The target is the UPF0235 protein TBH_C2607 from Thiolapillus brandeum.

Target sequence: MSSSWYRTDGEDLLLFIRVQPRSSKDGFAEVMENVRKLRIKAAPVDGKANNHLIRYLSKRLGIPKSRIQVETGHTSRNKRIRLKGLHKLPDDLD

Starting nanobody, numbered sequentially rather than by an antibody scheme: QVQLQESGGGLVQPGGSLRLSCAASGTTIGLSIMGWYRQAPGKERELVASINFDGSIKYAESVEGRFTISRDNVKNTLYLQMNSLKPEDTAMYYCRDIFLESWGQGTQVTVSS

Backbone model:
Amino acid sequence: MSSSWYRTDGEDLLLFIRVQPRSSKDGFAEVMENVRKLRIKAAPVDGKANNHLIRYLSKRLGIPKSRIQVETGHTSRNKRIRLKGLHKLPDDLD
Amino acid sequence: QVQLQESGGGLVQPGGSLRLSCAASGTTIGLSIMGWYRQAPGKERELVASINFDGSIKYAESVEGRFTISRDNVKNTLYLQMNSLKPEDTAMYYCRDIFLESWGQGTQVTVSS
């Protein structure tokens, strides 16, 4: 399964996300040039934004935080995120 | 840490061809957005070609039909085949990981008139 901003990799999904920090609310926004914007309320400080991102995704997707890995972009707003053992996103994100 | 090393530049006559290579480490180019940029003396760096992780490709209008971007995901290497070269193609050419916002050091291409 593939889309303009996510793709399958074996048993996992890879998401290509651009994080927009300091937003009024957490939530997915538009796709631009094959990267999905994701608004987060957290400030862009150190690793705290990544922890907030993982918590949001865990809640939004209904999977444990241990199945969510930031593979690249730890210090960048553009991040590749691995969702372990997930084959499909919720329909409102597909 | 992303490292991008360009090679394959040189001096070539108008109408000639060159193939640029960009060896990457610290990134997986098949899972990123990769591109070639160029900068002529006194000008701004401009996008020449890009390839997305889904394989979709974009070219600058000035090079379309003459240049071909490609990648080898096994060797983790990005390529730019440059055909029908013109003096105005003279520039420093840079490999970029657009997704991670990282630059290579560049390789010079000079097309003699």
């Amino acid at each position: 399964m593939s889309s303009s901003w996510y793709r399958t990799d074996g048993e996992d999904l890879l998401l290509f996300i651009r994080v927009q920090p300091r937003s009024s609310k957490d939530g997915f926004a538009e796709v631009m040039e094959n990267v999905r914007k994701l608004r987060i309320k957290a400030a862009p400080v150190d690793g705290k934004a990544n922890n907030h991102l993982i918590r949001y995704l865990s809640k939004r997707l209904g999977i444990p935080k241990s199945r969510i890995q930031v593979e690249t972009g730890h210090t960048s707003r553009n991040k590749r995120i691995r969702l372990k053992g997930l084959h499909k996103l919720p329909d409102d994100l597909d | 840490q992303v490292q991008l090393q360009e090679s394959g530049g040189g001096l070539v006559q108008p109408g000639g061809s060159l193939r640029l290579s960009c060896a990457a480490s610290g990134t997986t180019i098949g899972l990123s957005i990769m591109g070639w940029y160029r900068q002529a003396p006194g000008k701004e760096r401009e996008l020449v070609a890009s390839i997305n992780f889904d394989g979709s490709i974009k070219y600058a209008e000035s090079v379309e039909g003459r240049f071909t971007i490609s990648r080898d995901n096994v060797k983790n290497t990005l390529y730019l085949q440059m055909n029908s070269l013109k003096p105005e193609d003279t520039a420093m050419y840079y490999c970029r990981d657009i997704f991670l916002e990282s630059w290579g050091q560049g390789t010079q291409v000079t097309v003699s008139s």

All structures and changes in binding described here are computed predictions, not measurements.

## Round 1

What happens when the starting nanobody takes the mutations K58R and F99M?

It becomes a far poorer predicted binder, with no reliable placement on the target. In the starting design, K58 in CDR2 only grazes target E33, while F99 in CDR3 rests against target F16, V35, N78, K79 and R80. Trading that ring for a flexible methionine is the likelier cause, though the two mutations are not separated.

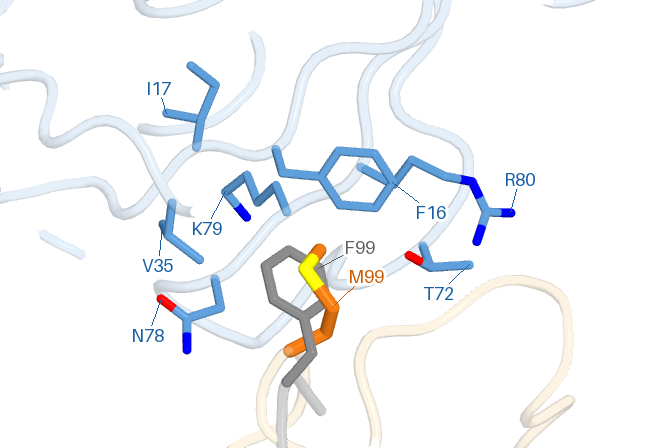
F99M near target F16, V35 and R80, with the old side chain in gray, the new one in orange and target residues in blue. Dashes in these pictures mark polar contacts in a single prediction; some don't hold up in repeat predictions, and the text doesn't count them.

## Round 2

How does the nanobody fare with G30R and F99Y?

It underperforms the starting design badly in silico, and its bound position is uncertain. Arginine adds bulk and positive charge in CDR1, where glycine brushes target R7, and tyrosine adds a hydroxyl to the closely surrounded ring at binder position 99. Repulsion, crowding or both could be responsible.

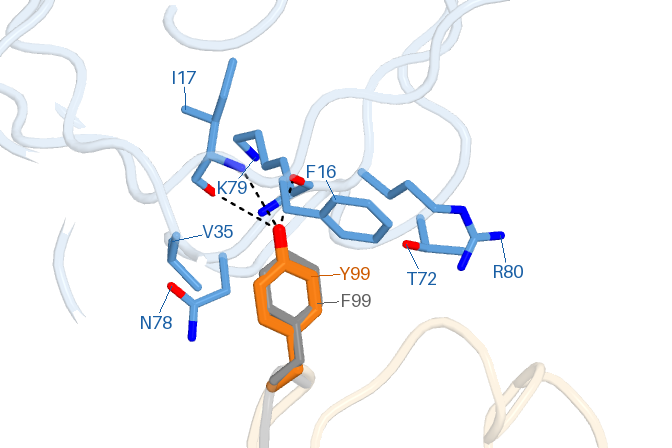
F99Y among target F16, V35, N78 and R80.

## Round 3

What do I33F and D54G do together?

The predicted effect is strongly negative, and no dependable complex emerges. Binder I33 lies at the fringe of target E33 and V35, and binder D54 only skims target N34. Such light contacts do not explain so large a loss.

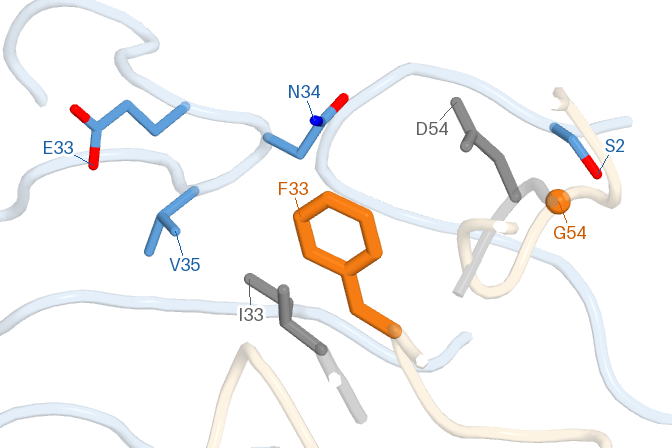
I33F and D54G beside target E33, N34 and V35.

## Round 4

What follows from the adjacent CDR3 mutations F99L and L100T?

The variant is expected to be a much weaker binder than the starting design, and it cannot be placed with confidence. Binder L100 has only glancing contact with target T72, G73 and N78, so suspicion falls more on position 99. Leucine there is still hydrophobic but lacks the broad, flat face of phenylalanine.

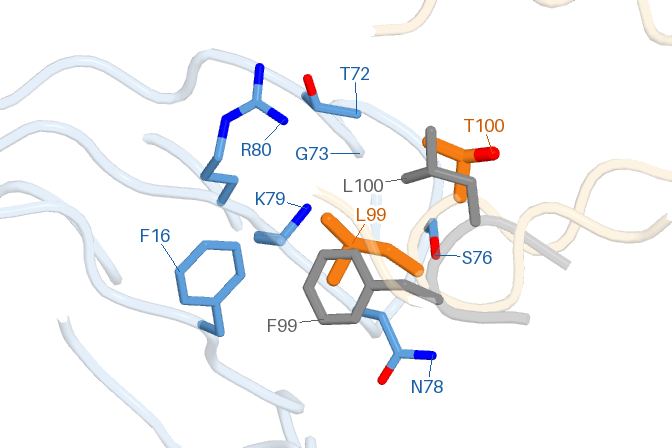
F99L and L100T with target F16, T72, N78 and R80.

## Round 5

How do I33Q and F99W affect the design?

They make it a far poorer predicted binder, without a settled position on the target. Tryptophan is aromatic too, but its double ring may not fit between target F16, V35 and R80. Glutamine also brings a polar group near target V35, so the cause may be shared.

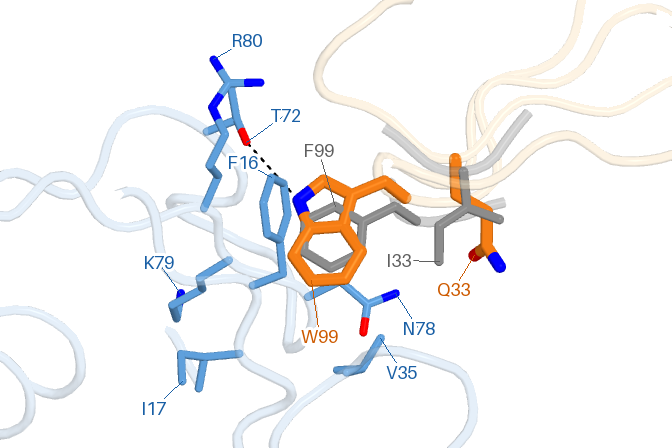
F99W and I33Q near target F16, V35 and R80.

## Round 6

What about I33K with F99I?

This pair underperforms the starting design by a wide margin in silico, leaving no trustworthy structure to inspect. Lysine could in principle pair with target E33, but nothing shows that it does. Isoleucine branches close to the backbone and probably cannot cover the surface that binder F99 covers.

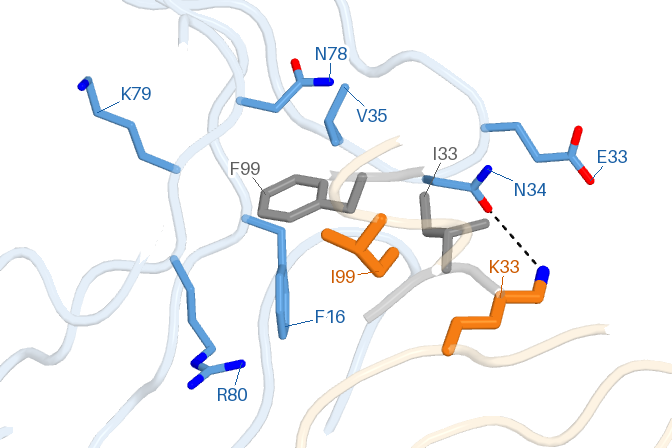
F99I and I33K with target F16, E33, V35 and R80.

## Round 7

What does S56N do in CDR2?

Predicted binding is essentially unchanged, and the starting design remains the running best. The serine just reaches target N34, and the asparagine makes no lasting contact with the target. Neither small polar side chain seems to contribute much.

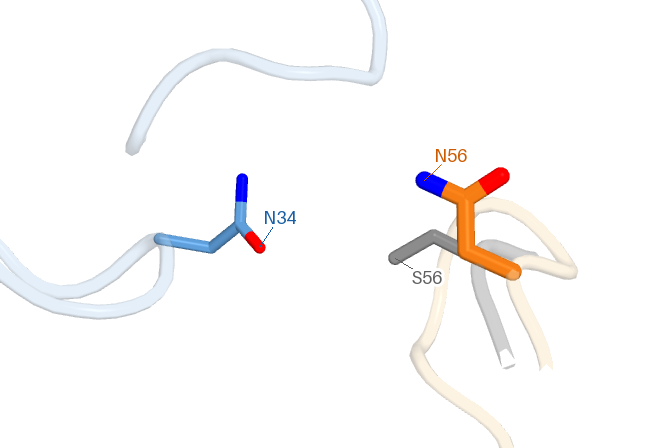
S56N beside target N34.

## Round 8

How does CDR3 respond to F99H and L100W?

The predicted effect is large and negative, with no convincing bound arrangement. Histidine offers target F16 and V35 a smaller, more polar ring, while tryptophan adds considerable bulk near target T72 and G73. Either could unseat the loop.

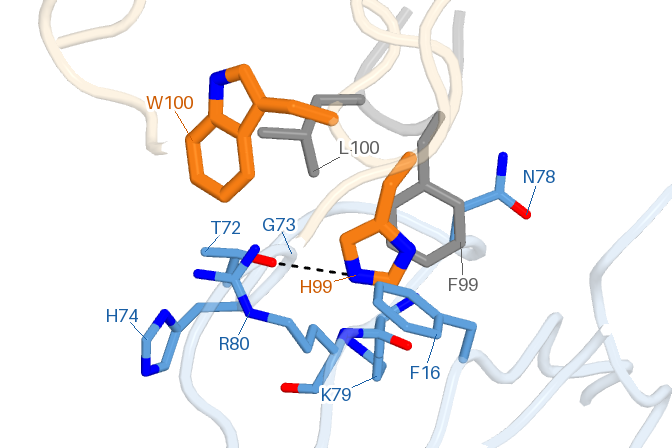
F99H and L100W near target F16, T72, G73 and N78.

## Round 9

What comes of combining F53L with F99D?

A much weaker binder is expected, and the complex is no longer modelled reliably. Both original phenylalanines lean on target F16, and binder F53 also meets target N34. Placing a charged aspartate against a hydrophobic patch is probably costly, but this round cannot tell what the leucine contributes.

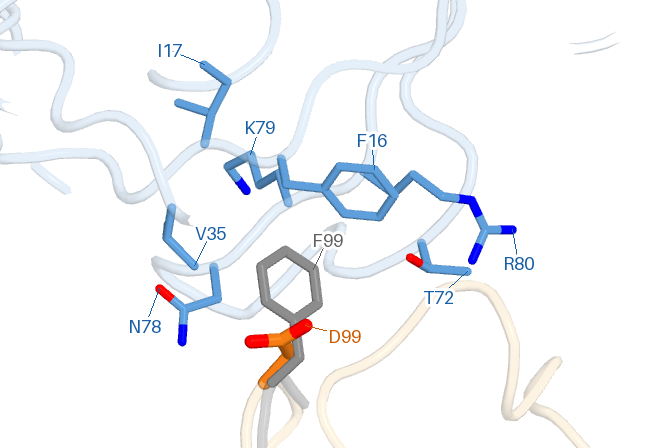
F99D, laid onto the earlier design's pose, among target F16, V35, N78 and R80.

## Round 10

Where do L31K and F53V leave the design?

They leave it a far poorer predicted binder, with its placement in doubt. Binder L31 nestles among target R7, L14 and R80, so lysine would bring a positive charge near two arginines. Valine may also be too short to reach target F16 from binder position 53.

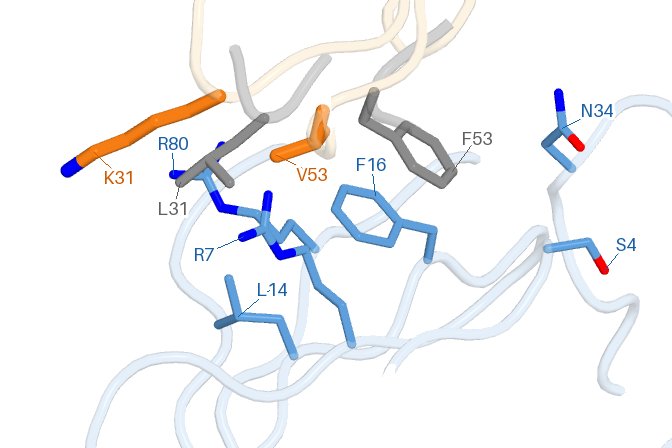
F53V and L31K with target R7, L14, F16 and R80.

## Round 11

What is the effect of G30S and L100E?

The variant outperforms the starting design in silico and becomes the running best, carrying both mutations forward. Binder S30 brushes target R7 much as glycine does. Binder E100, however, lies against target T72 and hydrogen-bonds to it, where leucine only grazes the surface. A carboxylate suits a threonine hydroxyl, which makes this the likelier source of the gain, although neither mutation is tested alone.

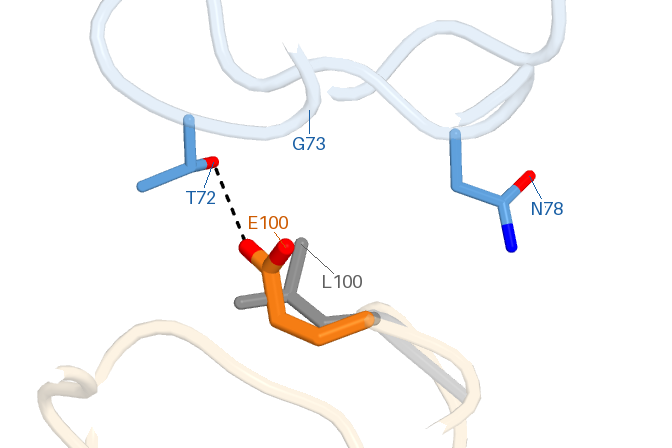
L100E beside target T72, G73 and N78.

## Round 12

What does F53L do as a single mutation in the running best?

The predicted effect is positive, and the mutation is kept. Leucine preserves the contacts with target F16 and N34, and its backbone recovers a hydrogen bond to target R7 that is present at the start but absent after round 11. Binder D54 also settles against target N34. The smaller side chain may let CDR2 sit more snugly, and the result points to F99D as the main problem in round 9.

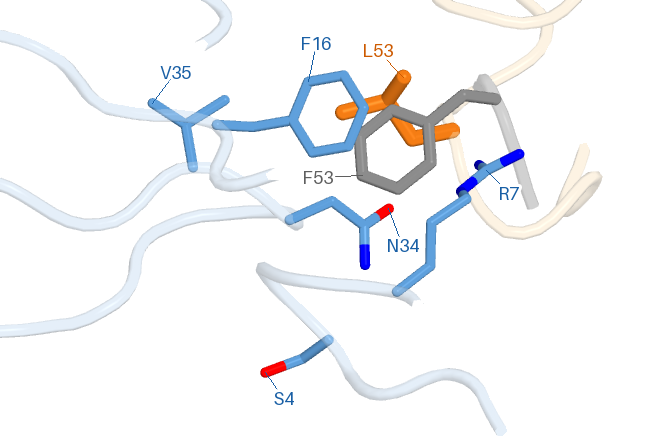
F53L with target R7, F16 and N34.

## Round 13

How does the neighbouring mutation D54L fare?

It underperforms the running best in silico and is set aside. Leucine keeps the aspartate's contact with target N34 and also reaches target S4. Elsewhere, binder L31 loses its packing against target R7, and binder N52 loses a hydrogen bond to the backbone of target E33. These losses appear to outweigh the local gain.

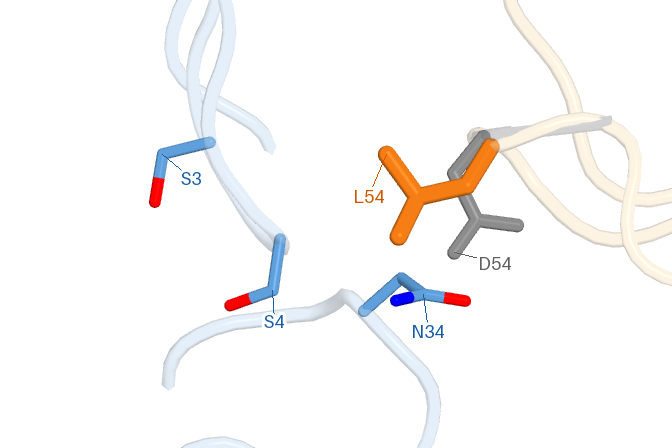
D54L near target S3, S4 and N34.

## Round 14

What happens with F99I alone?

The variant is expected to be a far weaker binder than the running best, and no credible complex is found. This time the loss belongs to position 99 alone. Hydrophobicity is evidently not enough, and the flat ring seems to be what fits between target F16, V35 and the strand from N78 to R80.

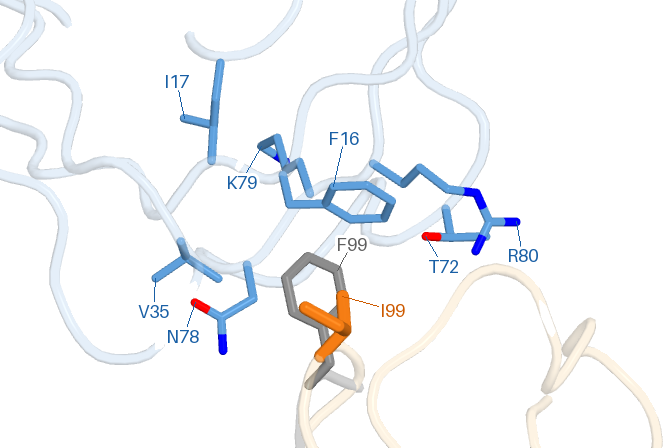
F99I among target F16, V35, N78, K79 and R80.

## Round 15

What results from pairing L53Y with D54L?

The design is a far better predicted binder and becomes the running best, with both mutations retained. Binder Y53 keeps the contacts with target F16 and N34 and the backbone hydrogen bond to R7. It also lies along target W5, Y6 and R7 and hydrogen-bonds to the backbones of W5 and N34, a dual role suited to a ring tipped with a hydroxyl.

Binder L54 only skims target S3, Y6, R7 and N34. Binder L31 regains a backbone hydrogen bond to target R80, while binder N52 gives up its bond to target E33 and its packing against N34, and binder E101 loses a hydrogen bond to target S76. Since this design differs from the round 13 variant only at position 53, the tyrosine appears to drive the gain. Whether L54 helps alongside it is unknown.

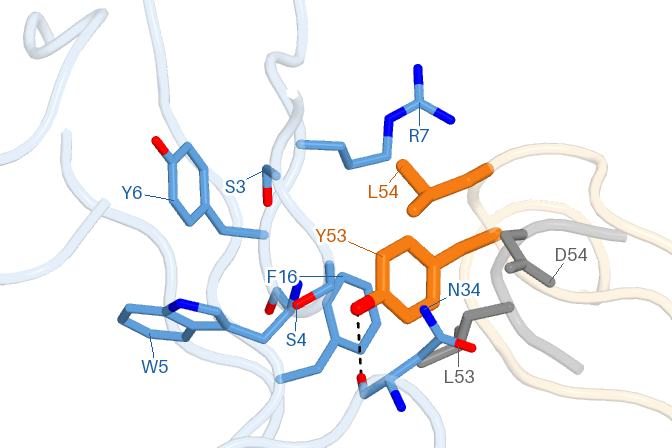
L53Y and D54L with target W5, Y6, R7, F16 and N34.

## Round 16

What does N52Y bring to CDR2?

Its predicted effect is strongly negative, so it is not kept. The asparagine hydrogen-bonds to target N34, whereas the tyrosine bonds to target E33 and presses against both residues. Meanwhile, binder Y53 loses its backbone hydrogen bond to target R7. The larger side chain may make its contacts at the price of displacing its neighbour.

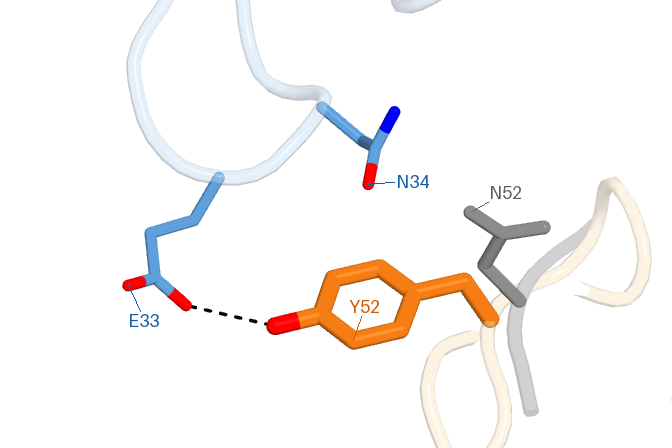
N52Y beside target E33 and N34.

## Round 17

How do L31W and Y53F play out?

The variant greatly underperforms the running best in silico and has no well-defined position on the target. Phenylalanine lacks the hydroxyl that bonds to the backbones of target W5 and N34, and tryptophan may overfill the space among target R7, L14 and R80. Earlier designs form a modelled complex with F53, which casts suspicion on L31W without isolating it.

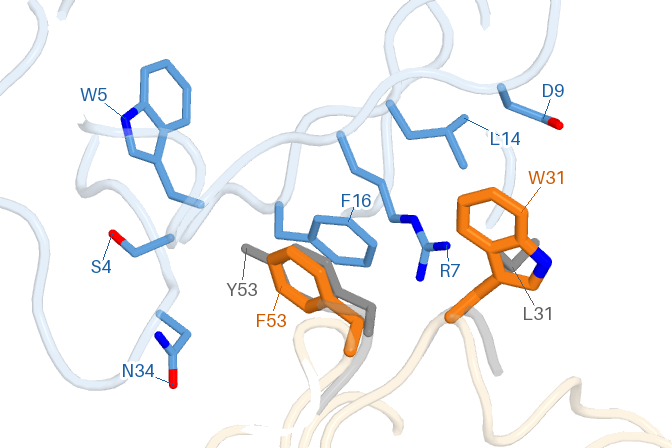
Y53F and L31W near target W5, R7, L14, F16 and N34.

## The best design and what the target favors

The best design overall comes from round 15 and carries G30S, F53Y, D54L and L100E. It is expected to be a far stronger binder than the starting nanobody, and its interface is modelled with confidence.

Final sequence: QVQLQESGGGLVQPGGSLRLSCAASGTTISLSIMGWYRQAPGKERELVASINYLGSIKYAESVEGRFTISRDNVKNTLYLQMNSLKPEDTAMYYCRDIFEESWGQGTQVTVSS

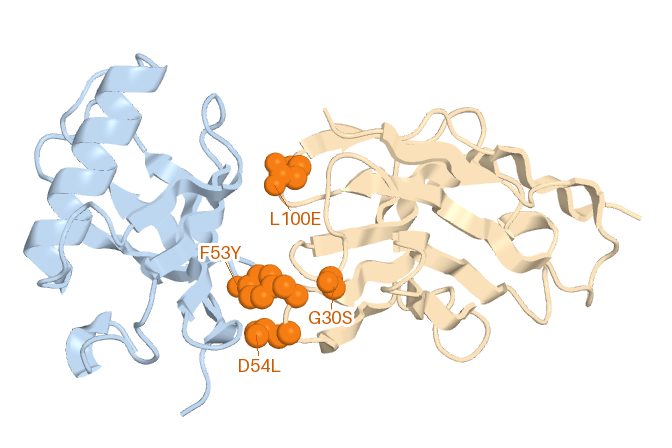
The whole final complex, with the target in pale blue, the binder in pale orange and the side chains that differ from the start as orange spheres.

The predictions favor an interface built on binder positions 99, 53 and 31. Position 99 calls for phenylalanine, set against target F16, V35 and N78 to R80, with a backbone hydrogen bond to N78. Every variant that replaces it is a far poorer predicted binder, although only isoleucine is tested alone. Position 53 accepts phenylalanine or leucine but does best with tyrosine, which combines packing with hydrogen bonds to the target backbone. Position 31 appears to suit a medium-sized hydrophobic residue, leucine, among target R7, L14 and R80.

Around this core, the favored design places polar side chains opposite matching partners. Binder N52 and E100 hydrogen-bond to target N34 and T72, respectively, and binder K58 and E101 form salt bridges with target E33 and R18.

The predictions argue against replacing F99 or putting a bulky tyrosine at binder position 52. Less certainly, because the evidence comes from paired mutations, they also disfavor lysine or tryptophan at 31, valine at 53 and changes at 33. A new contact is best avoided when it costs the core residues their own.